Side-chain substitutions in a minibinder designed against a bacterial chromate resistance protein

The target was a bacterial protein of the chromate resistance exported family, and the sequence used may represent a single domain of it. The site was a largely helical surface, bordered by a positively charged loop and by aromatic residues on a strand.

Target sequence: MKWVTRERPKIDRIACPWLIARFIDKEPEFLYKPTASVLQVAQDTGAIPYDVRGVELTHDGDLCSFDAFLKKYELTDPALQQLTVIVRGADTSRLDLAPQSAGL

Starting design, an 81-residue minibinder: GPSLIEPMFELLVFIIRDYKAGKISGEDGAEAIVELFKAAEVKKYAEFIKKNPEYKDEILDFFKNIPKLKEYYEKLLKELQ

A model of the two together, with the target as the first chain:
């Protein structure tokens, strides 16, 4: 299966490909594209987009994209449920997760 | 029962290998590893390396030359003695 997200991966965009390869898709192909191109590449190639605005597999309120994967694929392993707290906490420590704080 | 350190260790190795494959920069990889090492004690990673020694050189070689990871590298060396 093809998967597409934005360039310059942080812990959340590194953790999601690991989760996909380990538990979801035995033959994944990962595409990294400029943010503005991700949805078009998804349409052109059939890749599943993640961690961009307007898709199912992205952040939702306080939940990160990793949480969305755990929910969609019903990954209930307690170790994964603890790991998502770490990934989510790392995301919320960055300015790109809190756009209203851009004046710092 | 499942242990949190196992998926965290797998993610550590995955980050290093993504760097080696040219998919992320050393700085972006190191930044991600710092978040992992904030979340669990260095000792827990060292214990997992002792059980899985085939990963030791790969991990230490990555940490050795990255200033952001220097404190964690030194702690890993101490725990692996």
């Amino acid at each position: 299966m093809k998967w597409v997200t934005r360039e310059r991966p942080k812990i959340d965009r590194i953790a999601c490909p690991w989760l996909i390869a380990r538990f979801i898709d035995k033959e994944p192909e990962f595409l990294y594209k400029p943010t503005a191109s991700v949805l078009q590449v998804a349409q052109d190639t059939g890749a599943i987009p993640y961690d961009v605005r307007g898709v199912e597999l992205t952040h939702d309120g306080d939940l990160c994209s990793f949480d969305a994967f755990l929910k969609k694929y019903e990954l209930t392993d307690p170790a994964l449920q603890q790991l998502t707290v770490i990934v989510r906490g790392a995301d919320t420590s960055r300015l790109d997760l809190a756009p209203q704080s851009a004046g710092l | 029962g499942p242990s949190l350190i196992e998926p965290m260790f797998e993610l550590l190795v995955f980050i290093i290998r993504d760097y080696k494959a040219g998919k992320i920069s050393g700085e972006d990889g190191a930044e991600a590893i710092v978040e992992l090492f904030k979340a669990a004690e260095v000792k827990k990673y060292a214990e997992f390396i002792k059980k899985n020694p085939e990963y030791k050189d790969e991990i230490l070689d990555f940490f050795k030359n990255i200033p952001k990871l220097k404190e964690y590298y030194e702690k890993l060396l101490k725990e692996l003695q």

All structures were computed, and every effect on binding described here was a judgement drawn from a prediction model's assessment of the interface, with nothing measured.

On the target, the helical part of the site included I11, I14, A15, P17, W18 and R22 in one stretch, and P78, A79, Q82, L83, I86 and A90 in another. The loop supplied R8, P9 and K10, and the strand F30 and Y32. The binder met this surface mainly with its first and second helices. Each variant carried one substitution and was compared with the incumbent, the best design up to that point.

The substitution of D to Q at position 18, in the binder's first helix, had a positive predicted effect. The aspartate had made no consistent contact with the target, and the glutamine only grazed target Y32. A longer, uncharged side chain may have been better suited to the edge of an aromatic ring, although so light a contact did not fully explain the gain. This variant became the incumbent.

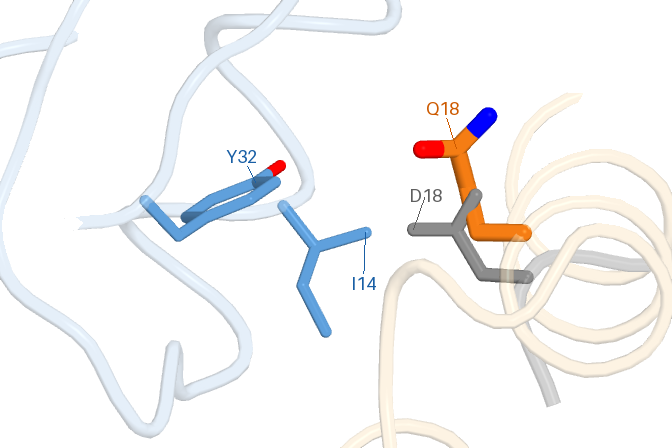
D to Q at binder position 18 near target I14 and Y32, with the old side chain in gray, the new one in orange and target residues in blue. Here and below, any dashes link polar atoms that lie close in one sampled model; the text goes by what most predictions agree on, which may be fewer bonds.

With E to Y at position 31, in the second helix, the modelled interface deteriorated. The glutamate had formed a salt bridge with target K10, whereas the tyrosine found no lasting partner, and binder L11 also lost contact with target I11. A bulky ring may have been a poor match for this polar edge of the site. The variant was discarded.

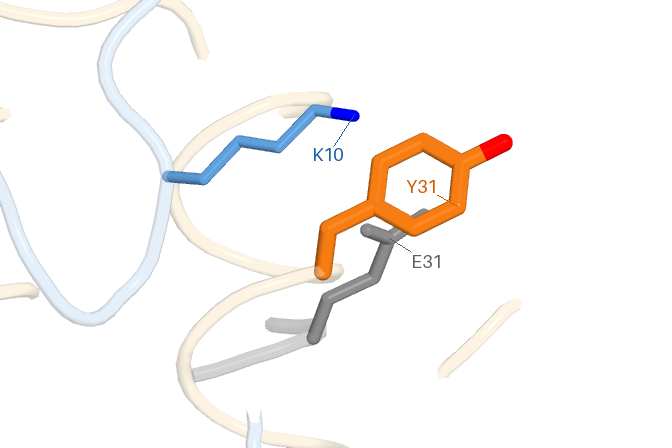
E to Y at binder position 31, with target K10.

Changing E to A at position 10, in the first helix, gave a negative predicted effect. The glutamate had lain against target W18 while forming a salt bridge with target R22. Alanine still touched the tryptophan but had no charge to offer the arginine, which was the likely cost. A new contact between binder I15 and target I14 did not compensate, and the incumbent was retained.

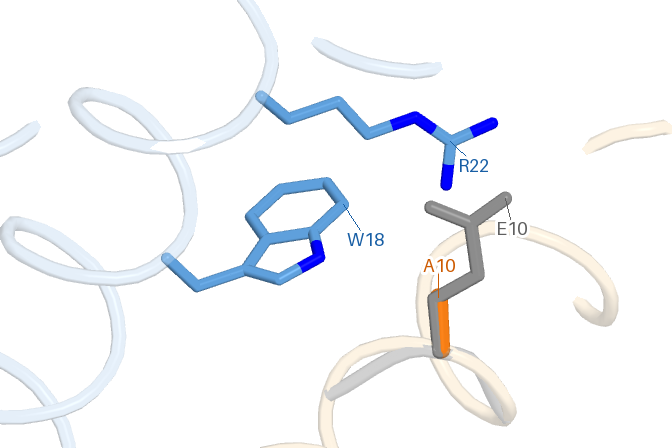
E to A at binder position 10, with target W18 and R22.

The modelled interface deteriorated with L to W at position 4, near the start of the first helix. Leucine had nestled against target Q82, L83 and I86. Tryptophan lay instead against target W18, R22, F23, A79 and L80, while binder L11 parted from target I11 and binder I24 from target P9. The large ring probably could not occupy the leucine's place and shifted the binder, so that its new contacts came at the expense of the fit elsewhere.

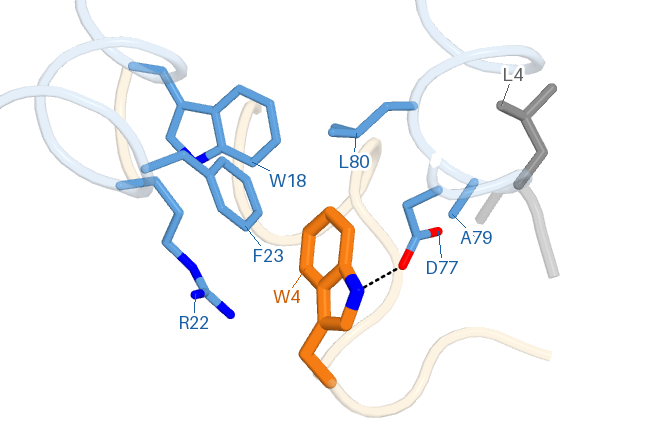
L to W at binder position 4, with the old binder laid onto the new pose and target W18, R22, F23, D77, A79 and L80 drawn.

For E to D at position 31, the predicted effect was neutral. The shorter aspartate kept the negative charge but did not maintain the salt bridge with target K10 or any other contact. That bridge therefore appeared dispensable, and its loss alone was unlikely to explain the result with tyrosine. The incumbent kept its glutamate.

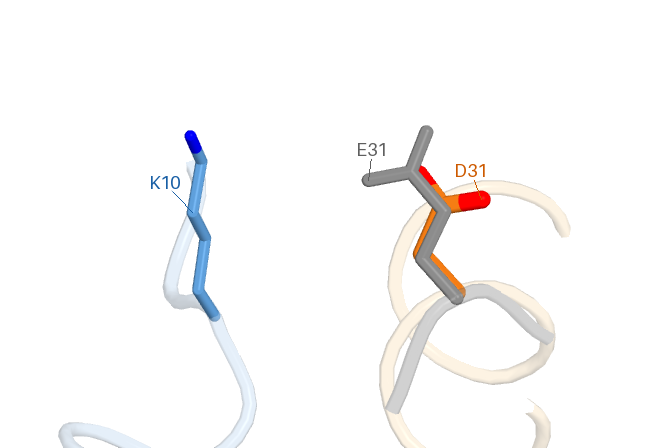
E to D at binder position 31, with target K10.

Replacing F with L at position 14, in the first helix, had a strongly negative predicted effect. The phenylalanine had rested against target I14, P17 and W18, and with leucine the binder could no longer be placed reliably on the target. Leucine is also hydrophobic, but it lacks the broad, flat face that an aromatic ring can present to proline and tryptophan. The phenylalanine thus seemed to act as an anchor, and it was kept.

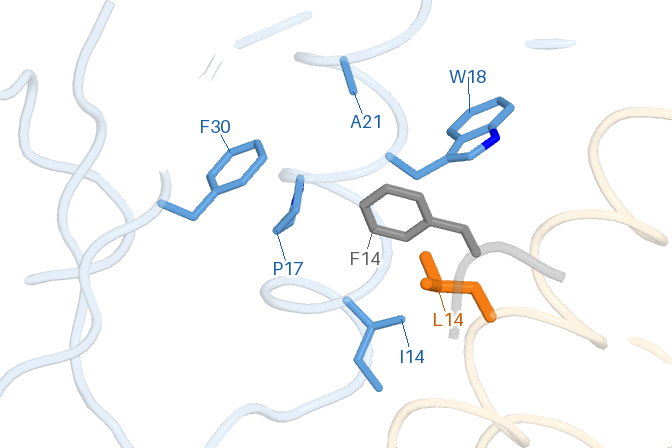
F to L at binder position 14, with target I14, P17, W18, A21 and F30.

E to Q at position 31 left the modelled interface essentially unchanged. Glutamine, similar in size to glutamate but uncharged, gave up the salt bridge with target K10 and formed nothing persistent in its place. Together with the aspartate variant, this suggested that a polar side chain of moderate size sufficed here, whether charged or not. The substitution was not carried forward.

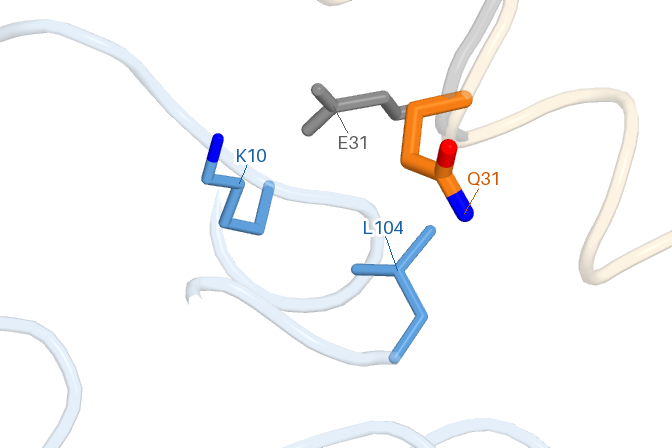
E to Q at binder position 31, with target K10 and L104.

The predicted effect of A to G at position 32, in the second helix, was negative. The alanine methyl group had sat against target I11, which glycine scarcely reached, although binder I15 gained a contact with target I14. Removing the methyl probably left a small gap in the hydrophobic packing, and the flexibility of glycine may also have weakened the helix. Alanine remained.

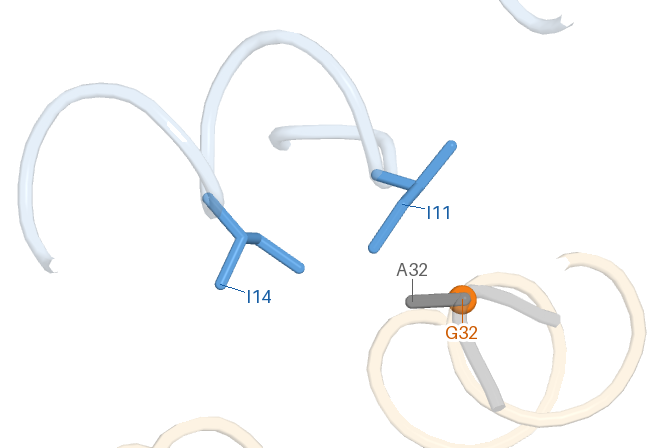
A to G at binder position 32, with target I11 and I14.

When E was changed to W at position 10, the modelled interface deteriorated. Like alanine, the tryptophan retained contact with target W18 and lost the salt bridge with target R22. That a small and a large uncharged side chain both fell short suggested that the acidic group mattered more here than the amount of nonpolar surface. The incumbent stood.

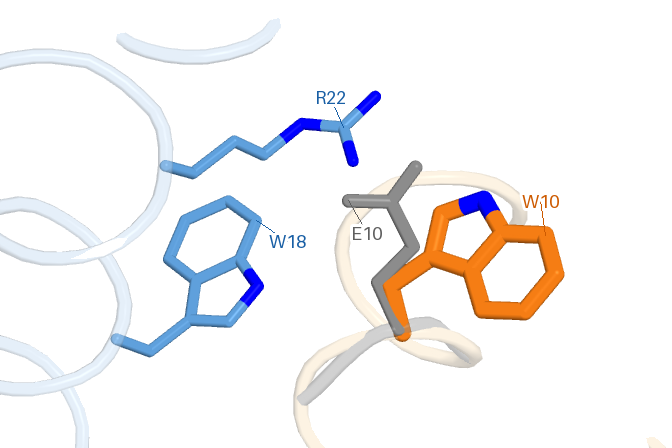
E to W at binder position 10, with target W18 and R22.

The substitution of P to A at position 2, in the binder's N-terminal loop, made no appreciable difference to the prediction. Proline had leaned on target P78, and alanine had no regular contact with the target. This peripheral contact apparently contributed little, as is plausible so close to a chain end. Proline was retained.

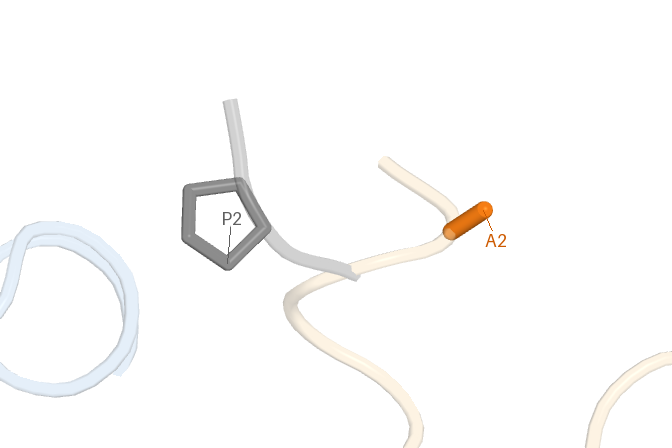
P to A at binder position 2, with the old binder laid onto the new pose and no target residue close enough to be drawn.

With M to L at position 8, in the first helix, the modelled interface held level. Methionine had contacted target I86, whereas leucine only brushed target L83. Elsewhere, binder P2 gained a contact with target Q82 and binder E35 lost one with target A90. These small rearrangements may have offset one another, and the position seemed to tolerate either hydrophobic side chain. The variant was not adopted.

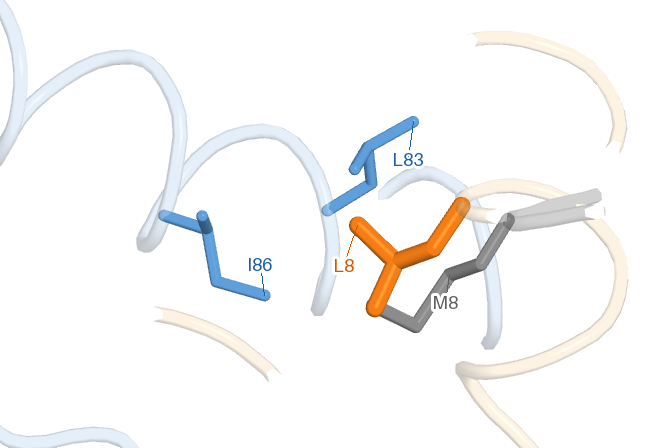
M to L at binder position 8, with target L83 and I86.

D to W at position 28, in the second helix, had a negative predicted effect. The aspartate had lain against target R8 and formed salt bridges with both R8 and K10, while the tryptophan turned to target P9, I14 and Y32. Binder I15 gained contact with target I14, but binder L11, I24 and E31 lost their contacts with target I11, P9 and K10, respectively. The basic loop presumably favored a compact acid, although the loss of charge could not be separated from the disturbance caused by the ring. Aspartate stayed.

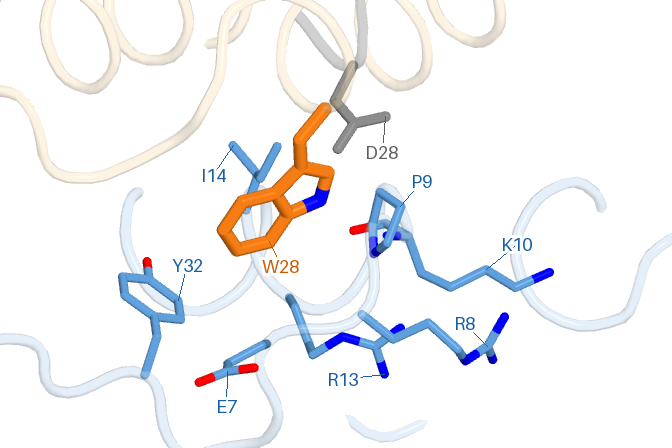
D to W at binder position 28, with target E7, R8, P9, K10, R13, I14 and Y32.

The modelled interface improved with E to D at position 10. Aspartate preserved the salt bridge with target R22 and formed a hydrogen bond with target W18, where the incumbent's glutamate had simply lain against the ring. Glutamate had made such a bond in the starting design, so the shorter, less flexible acid may just have held the arrangement more consistently. The gain came despite a lost contact between binder L11 and target I11, and it agreed with the preference for an acid inferred from alanine and tryptophan. This variant, which also carried Q18, became the incumbent.

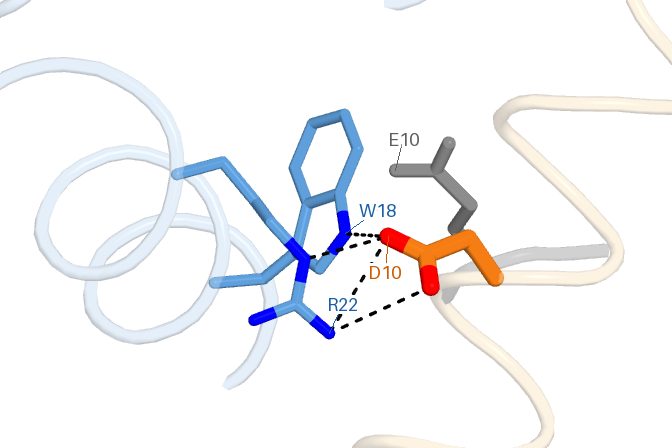
E to D at binder position 10, with target W18 and R22.

For F to I at position 14, the predicted effect was strongly negative. In the incumbent, the phenylalanine lay against target P17 and W18, but the isoleucine variant yielded no dependable binding arrangement. Leucine had given the same result, so neither branching pattern could stand in for the ring. The size and flat shape of phenylalanine probably mattered beyond its hydrophobicity, and it was again kept.

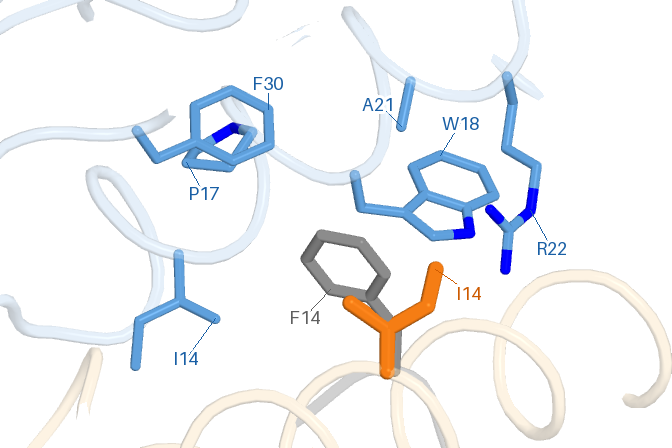
F to I at binder position 14, with the variant laid onto the earlier design's pose and target I14, P17, W18, A21, R22 and F30 drawn.

Changing E to Y at position 35, in the second helix, gave a positive predicted effect. The glutamate had touched target I11 and A90 without a charged partner. Tyrosine kept those contacts, extended to target I86 and hydrogen bonded to the backbone of I86 and A90. Binder D10 and L11 regained close contact with target W18 and I11, respectively, while binder A39 lost contact with target I86. Tyrosine seemed well matched to this patch, with a ring to cover the nonpolar side chains and a hydroxyl to engage the main chain. The variant became the incumbent, now carrying D10, Q18 and Y35.

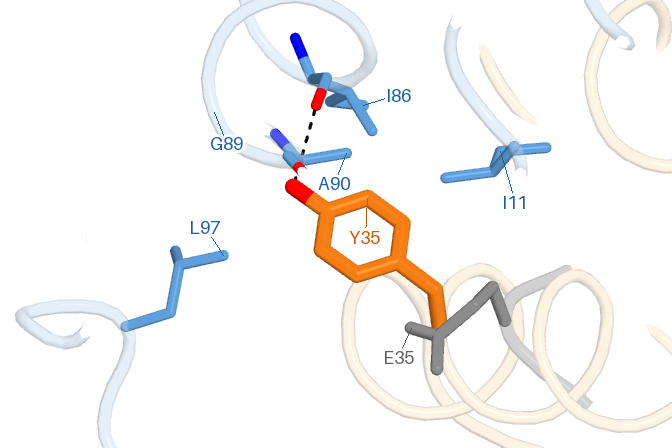
E to Y at binder position 35, with target I11, I86, G89, A90 and L97.

With E to P at position 31, the modelled interface deteriorated. The salt bridge with target K10 disappeared, as it had without penalty for aspartate and glutamine. In addition, binder D10 and L11 no longer lay against target W18 and I11, while binder I15 and A39 picked up target I14 and I86. Proline cannot donate a backbone hydrogen bond, and a resulting distortion of the second helix was a likelier cause than the missing charge. Glutamate was retained.

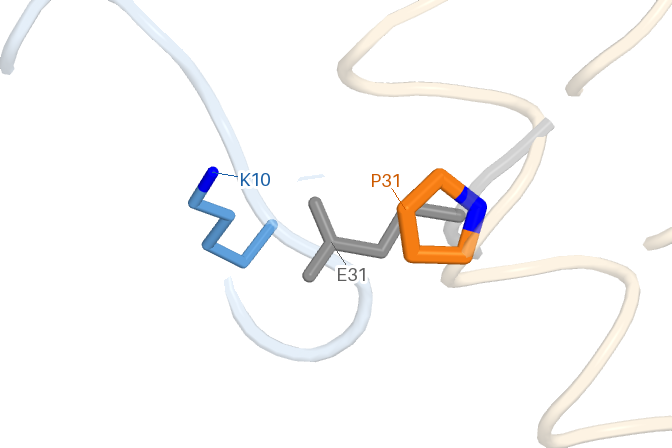
E to P at binder position 31, with target K10.

The predicted effect of D to E at position 61, in the binder's fourth helix, was neutral. Neither side chain engaged the target, so this conservative exchange away from the interface had little to alter. The incumbent was unchanged.

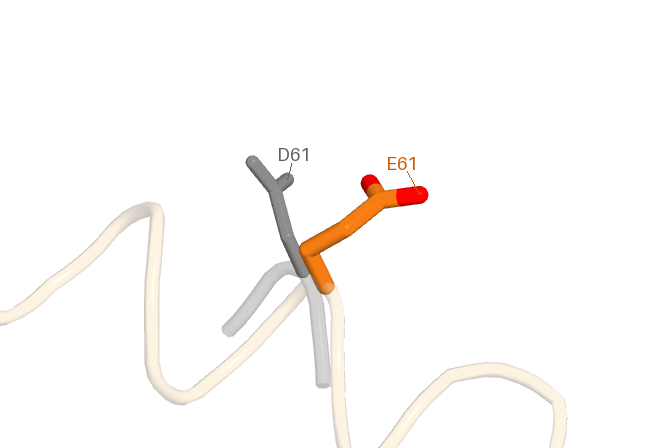
D to E at binder position 61, with no target residue close enough to be drawn.

Y to S at position 35 had a negative predicted effect. Serine still touched target I11 but lost both the packing and the backbone hydrogen bonds with target I86 and A90. Binder A39 recovered its contact with target I86, while binder D10 and L11 lost their packing against target W18 and I11. A hydroxyl alone was apparently insufficient without the ring to fill the space and carry it to the target backbone. Tyrosine was kept.

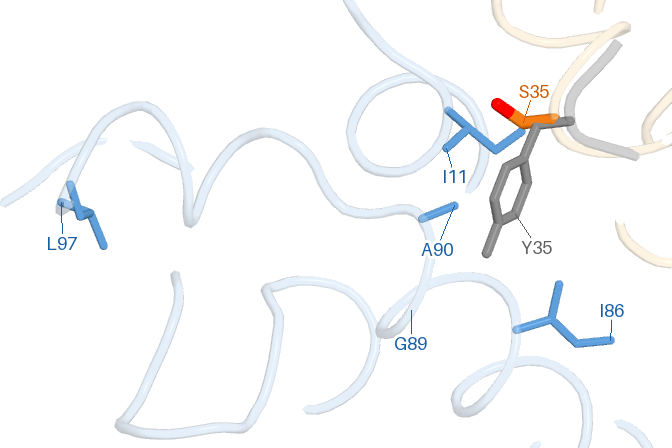
Y to S at binder position 35, with target I11, I86, G89, A90 and L97.

The best design overall combined E to D at position 10, D to Q at position 18 and E to Y at position 35. Its interface was modelled with confidence and was predicted to be far better than that of the starting design.

Final design: GPSLIEPMFDLLVFIIRQYKAGKISGEDGAEAIVYLFKAAEVKKYAEFIKKNPEYKDEILDFFKNIPKLKEYYEKLLKELQ

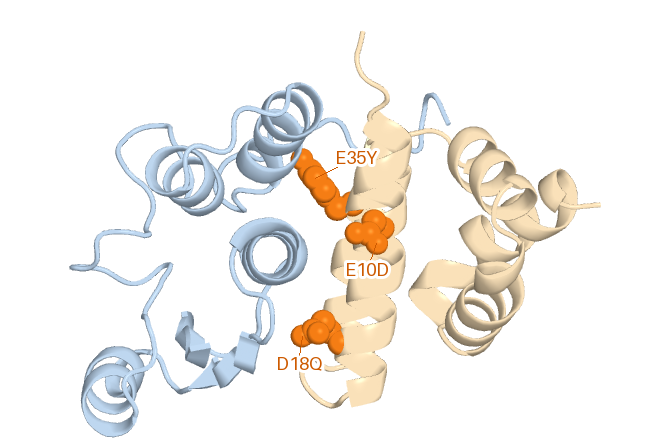
The whole final complex, with the target in pale blue, the binder in pale orange and the side chains that differ from the start as orange spheres.

Taken together, the predictions favored a hydrophobic center flanked by well-placed acids. Binder position 14 was the most sensitive tested, calling for an aromatic ring against target I14, P17 and W18. Tyrosine was preferred at binder position 35, covering target I11, I86 and A90 and reaching the backbone. Leucine at binder position 4, beside target Q82 and L83, and alanine at position 32, against target I11, supported this packing, as the untested binder L11 also appeared to do. Aspartate was favored at binder position 10, facing target W18 and R22, and at position 28, facing target R8 and K10. Glutamine was preferred to aspartate at binder position 18, for less clear reasons, while positions 2, 8, 31 and 61 tolerated modest changes. The predictions disfavored aliphatic replacements for the binder's F14, loss of the acid at position 10, serine at 35, glycine at 32, proline at 31, and bulky rings at 4, 10, 28 or 31.